The site on this fimbrial-type adhesion domain-containing protein from Enterobacteriaceae poses a mixed chemical problem. It is made mostly of strands and loops, where exposed hydrophobic side chains lie among charged residues and polar backbone groups. A binder has to cover nonpolar surface while compensating any polar group that it takes away from water.

Target sequence: MALALFISNALVPVPGLAAGSQDTINFSVTGTIIRPSCNIEAPSVVKLGTFNRQDLSIAGANSASIPVLVKLTGCTAGLSEATAQFSGQPYDNGAMGTAIYANQAENGAGDLGLQLINFDGKPLVNLANGVSYSVPIKADTHSGMLSLIARMYSPLGKPTAGDFSSSVTINFIYP

Starting design, a 66-residue minibinder: MELLLFKEIAEDLYMLVERDPKTGKLRYTFAGIDEDGTQRSFTFDFDKEISDEEGIKLYEEEKKKQ

In silico complex, binder last:
């Protein structure tokens, strides 16, 4: 004790310990069925800054791009891909809503939406509401990167004054 | 804006290069991820390409102003 010396130990009675001839061994069997997964490191807020209306004066114009990096780390061994599912408020109920997200700001700028695009060396696609996108996972590092750009997009080139805000959820699915 | 290049120029530091079609200037945006997952980005305009090393320096200098 000793242990501390005063913790040496075997000489200290443990309250409640029963002495007796008992042949029962109690143990628990626990296990976890591990589903494949990764840790996700992503910004919770992406600030696009202010826009210059002169840069958005042509139909289909876009603001400068802001990179959005979603890092997948600590992935289950053997996992070679993850699927990112994108959801948010579509711009409209028409064709544009299959390409960009609505501006959800109160008193928000008109003729302005959020465009998300992959930028990873593959053909560019709009990562719009309902889109799924494959993210490769490197076997040697057990990691991957979902590389996006975010920008404001003006379908008519006539944005009005107002705020900008759009919320997008990315849900990862593992095979 | 015309998208030209996106790459990792240092650990957890990424560079996006765009060209402004109206002016021809190059817009460099650098995005970094801190250990706690915080993402920062800074944007600069240049007339000419810059090196990866200069980009790293610019990012670190701007980060210190915060």

None of these binders has been made or assayed, so every structure and outcome is a prediction. Each mutant is compared with the parent, meaning the best design up to that point.

## Ser41Thr

Ser41, on the binder's fourth strand, only grazes target Ile66. The change to threonine is computed to be favorable, and this mutant becomes the parent. Thr41 is no more engaged with Ile66, but elsewhere the backbone of binder Met1 gains a hydrogen bond to target Asn62, binder Glu18 settles against target Ala64, and binder Phe6 leaves target Ser147. Threonine's preference for strands may steady the sheet and adjust how it sits.

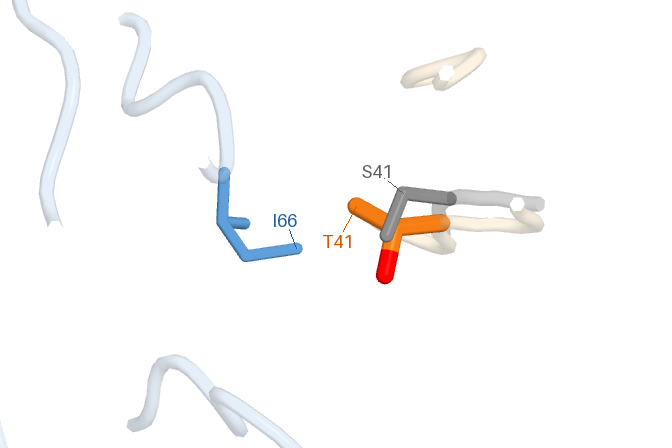
Ser41Thr beside target Ile66, with the old side chain in gray, the new one in orange and the target's residues in blue. Here and below, any dashes link polar atoms that lie close in one sampled model; some don't hold up in repeat predictions, and the text doesn't count them.

## Leu5Ala

On the binder's first strand, Leu5 makes marginal contact with target Phe119. Trimming it to alanine is computed to be neutral, so the parent stays. Ala5 remains at the fringe of Phe119, and binder Phe6 regains target Ser147. The leucine's bulk apparently adds little.

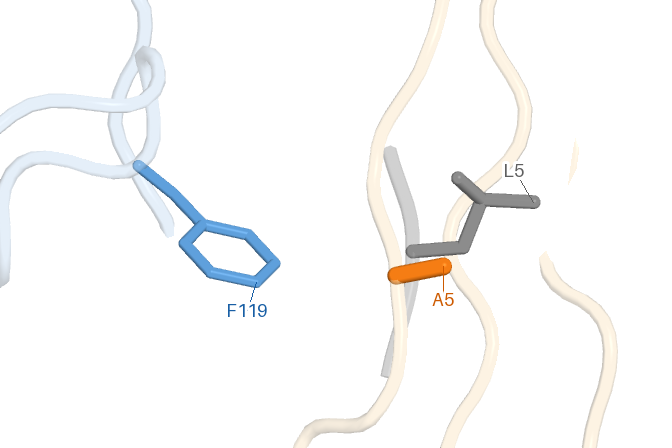
Leu5Ala, shown with target Phe119.

## Gln39Leu

Gln39, on the binder's fourth strand, rests against target Pro43 and hydrogen-bonds to the backbone of target Pro67 and Leu69. Leucine here is computed to be strongly unfavorable and is not kept. The mutant cannot be placed reliably on the target, so its contacts are unknown. A leucine side chain cannot form those hydrogen bonds, which is the likely cost.

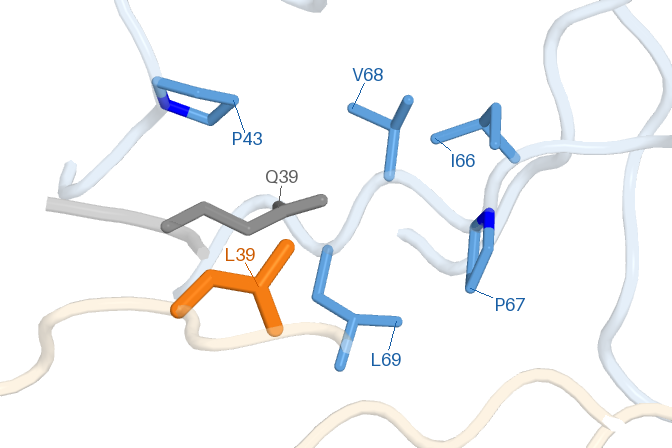
Gln39Leu, with target Pro43 and the stretch from Ile66 to Leu69.

## Ile33Thr

From the binder's third strand, Ile33 lies against target Leu69 and Lys71. The threonine mutant is computed to be highly unfavorable, and the parent stands. No trustworthy binding arrangement emerges. Threonine keeps the branched shape but is smaller and polar, so it probably covers the leucine and the lysine's hydrocarbon stem poorly.

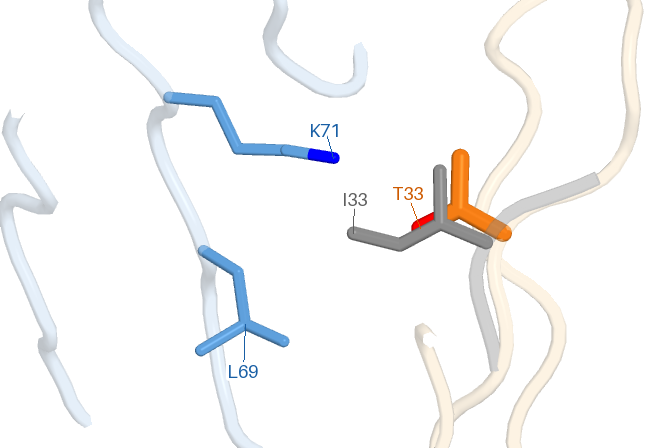
Ile33Thr laid onto the parent's pose, with target Leu69 and Lys71.

## Lys22Asn

Lys22, in a binder loop, donates a hydrogen bond to the backbone of target Gln54. Asparagine is computed to make little difference and is not adopted. Asn22 only skims target Gln54 and Asp55, while binder Phe6 trades target Pro67 for Ser147. The lysine's bond seems dispensable, perhaps because water can replace it.

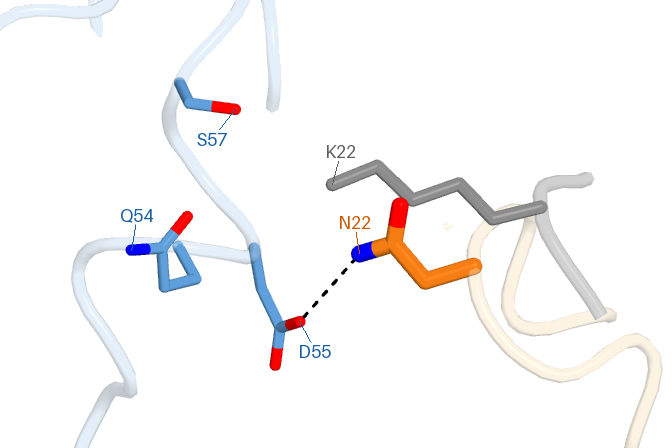
Lys22Asn near target Gln54, Asp55 and Ser57.

## Asp12Gln

The binder's loop residue Asp12 forms a salt bridge with target Lys71. Replacing it with glutamine is computed to be unfavorable, so aspartate stays. Gln12 hardly reaches Lys71, and binder Gln39 loses its hydrogen bond to the backbone of target Leu69. The charge pair may both attract the target and help align the neighboring contacts.

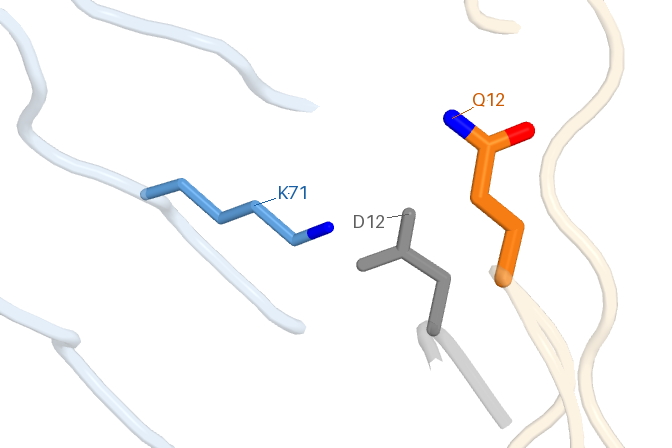
Asp12Gln, shown with target Lys71.

## Gln39Pro

Proline replaces binder Gln39, which touches target Pro43 and bonds to the backbone of target Pro67 and Leu69. The mutation is computed to be unfavorable and is dropped. Pro39 leans on target Leu69 without either hydrogen bond. The missing amide probably matters, and proline may also distort the strand.

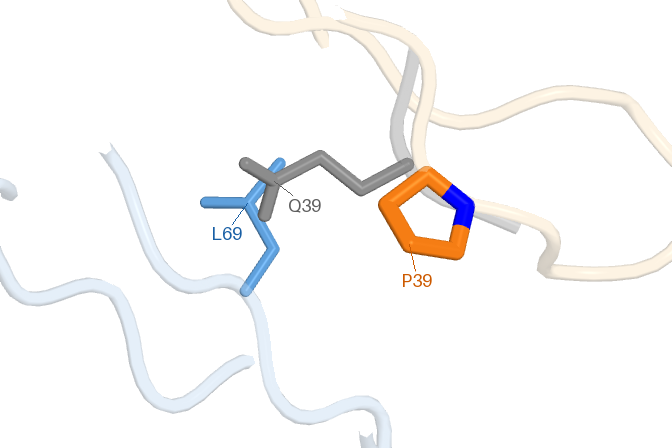
Gln39Pro with target Leu69, the parent binder laid onto the mutant's pose.

## Arg27His

Arg27, on the binder's third strand, sits against target Ala64. Histidine is computed to be favorable and joins Thr41 in the parent. His27 touches the same alanine, so the contacts do not explain the gain. One possibility is that a compact, mostly neutral ring is easier to seat there than a long, charged chain.

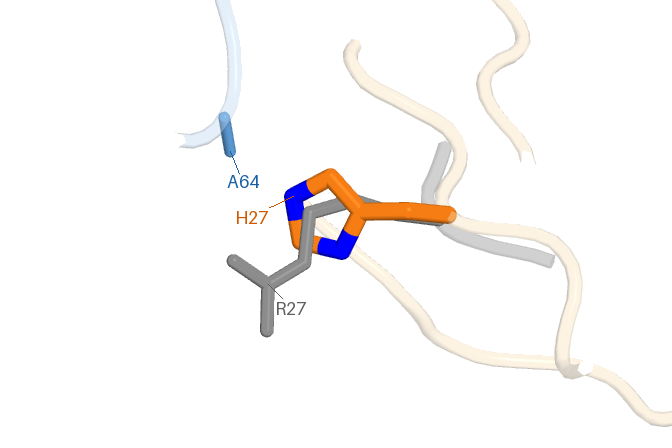
Arg27His beside target Ala64.

## Thr38Ser

Thr38 lies on the binder's fourth strand and has no lasting contact with the target. The serine mutant is computed to be favorable and becomes the parent, retaining Thr41 and His27. Ser38 does not engage the target either, leaving the gain unexplained. An indirect effect on its neighbor, binder Gln39, is conceivable.

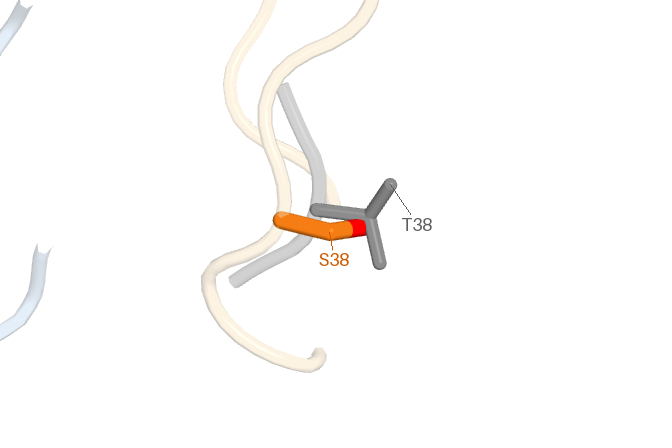
Thr38Ser, with no target residue near enough to draw.

## Asp52Glu

In the binder's helix, Asp52 makes no persistent contact with the target. Lengthening it to glutamate is computed to be roughly neutral, and the parent is unchanged. Glu52 is equally uninvolved, and keeping the charge at such a position would be expected to change little.

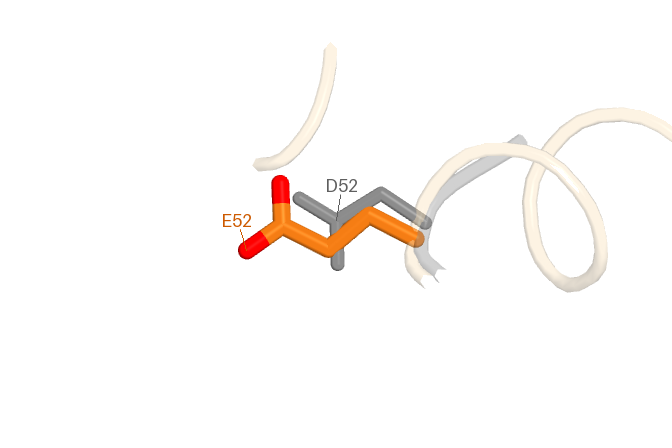
Asp52Glu, with no target residue close enough to show.

## Gln39Phe

In the current parent, binder Gln39 still hydrogen-bonds to the backbone of target Pro67 and Leu69. Phenylalanine is computed to be strongly unfavorable and is set aside. Its ring lies against target Ala42 and Pro43, while binder Leu16 loses target Ile149. The new nonpolar contact apparently cannot repay the lost hydrogen bonds, and the ring may shift the sheet.

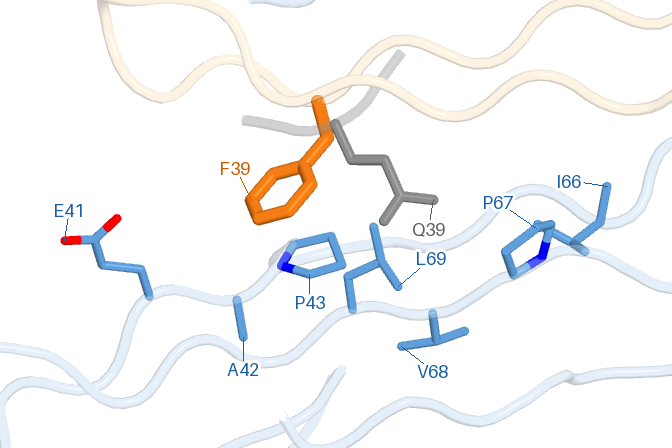
Gln39Phe, with target Glu41 to Pro43 and Ile66 to Leu69.

## Gln39Pro in the current parent

Proline again replaces binder Gln39, the partner of the target backbone at Pro67 and Leu69, now with His27 and Ser38 in the binder. It is computed to be very unfavorable, and glutamine stays. Pro39 meets target Pro43, binder Phe6 loses target Leu69, and binder Leu16 loses target Ile149. These wider losses may explain why the penalty is larger than in the earlier parent.

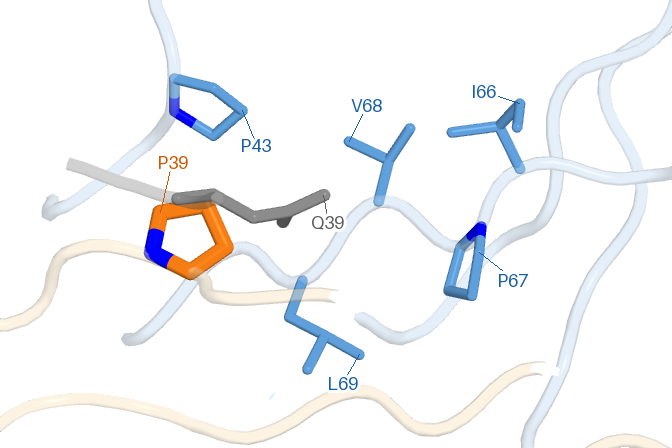
Gln39Pro, with target Pro43 and Ile66 to Leu69.

## Met1Asn

At the binder's amino terminus, Met1 bonds through its backbone to target Asn62 and lies against target Ala64. The asparagine mutant is computed to be unfavorable by a wide margin and is not retained. Asn1 preserves the hydrogen bond but gives up Ala64, which suggests that methionine's nonpolar side chain contributes in its own right.

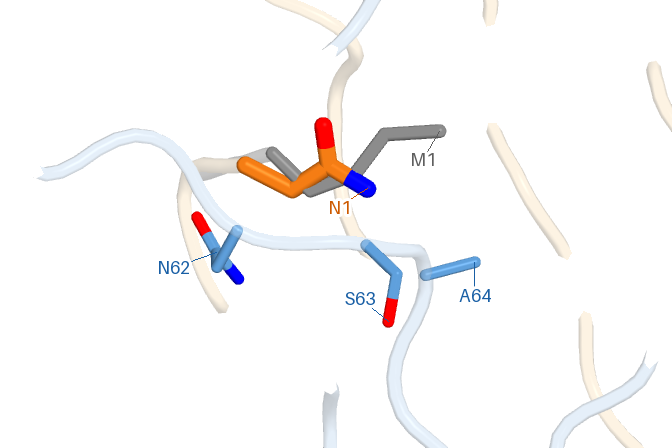
Met1Asn beside target Asn62, Ser63 and Ala64.

## Leu3Val

Leu3, on the binder's first strand, contacts target Phe119 and Ile149. Shortening it to valine is computed to be unfavorable, so leucine remains. Val3 reaches only Phe119, and binder Leu16 loses both of those target residues, although binder Met1 picks up target Ser63. Leucine's length probably holds this hydrophobic cluster together.

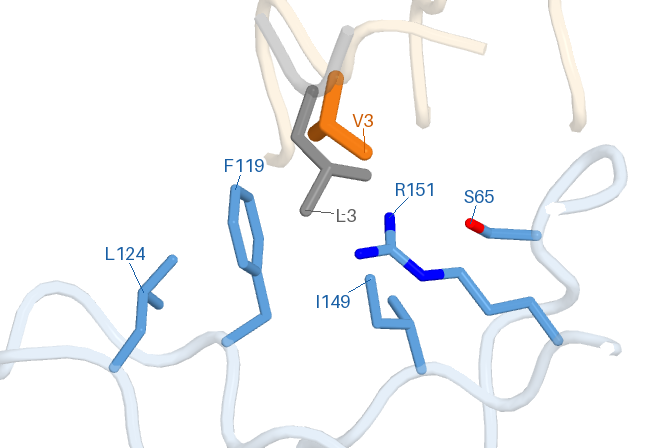
Leu3Val, with target Ser65, Phe119, Leu124, Ile149 and Arg151.

## Gln39Ile

Isoleucine takes the place of binder Gln39, whose amide bonds to the backbone of target Pro67 and Leu69. This mutation is computed to be strongly unfavorable and leaves the parent in place. Ile39 touches target Leu69 but makes neither bond. Because isoleucine suits strands well, the lost amide is a likelier cause than a weakened sheet.

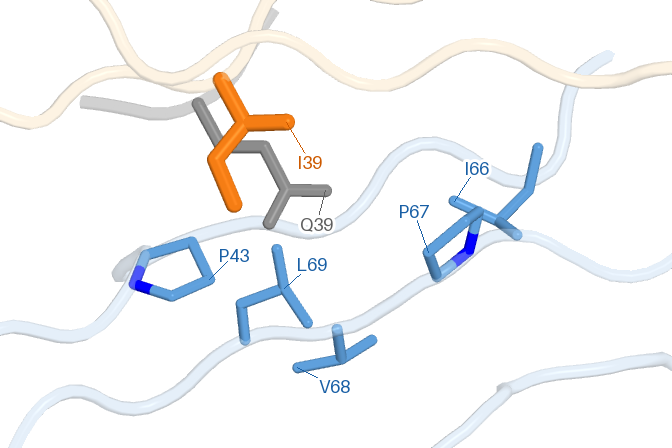
Gln39Ile, with target Pro43 and Ile66 to Leu69.

## The resulting design

The best design is Arg27His + Thr38Ser + Ser41Thr, which is computed to be far more favorable than the start and has a confidently predicted interface.

Final sequence: MELLLFKEIAEDLYMLVERDPKTGKLHYTFAGIDEDGSQRTFTFDFDKEISDEEGIKLYEEEKKKQ

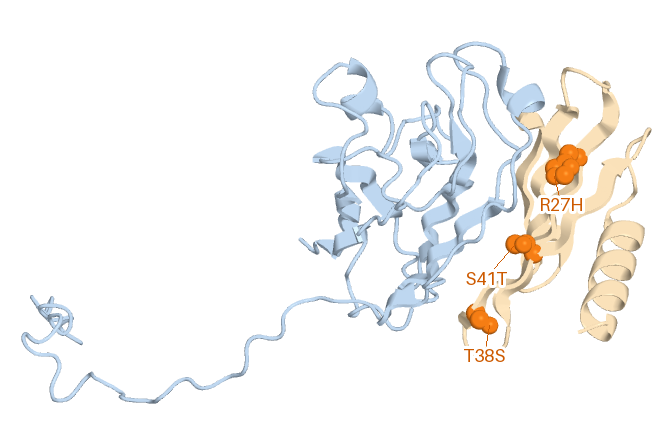
The whole final complex, with the target in pale blue, the binder in pale orange and the side chains that differ from the start as orange spheres.

## What this target wants

The predictions favor a binder sheet with a hydrophobic face. Binder Leu3 and Leu16 cover target Phe119 and Ile149, binder Phe6 spans target Pro67, Leu69 and Phe119, and binder Ile33 covers target Leu69 and Lys71. Binder Tyr14 adds contact with target Leu69 and Met145, while the binder's small Thr29 and Ala31 meet target Pro67. Of these, only positions 3 and 33 are probed by mutation, and both prefer the larger aliphatic residue. Binder Met1 extends the nonpolar contact to target Ala64.

Among polar contacts, the predictions most clearly favor glutamine at binder position 39, bonded to the target backbone, and also favor aspartate at 12, opposite target Lys71. Binder Glu18 hydrogen-bonds to target Ser65, though its contribution is not isolated. Binder Lys22 pairs with target Asp55 in the final model but appears replaceable in an earlier parent.

His27, Ser38 and Thr41 are worth keeping in the binder, although their predicted gains come with little or no direct target contact. The changes to avoid, by these predictions, are hydrophobic residues or proline at 39, small polar residues at 1 or 33, a shorter side chain at 3, and loss of the negative charge at 12.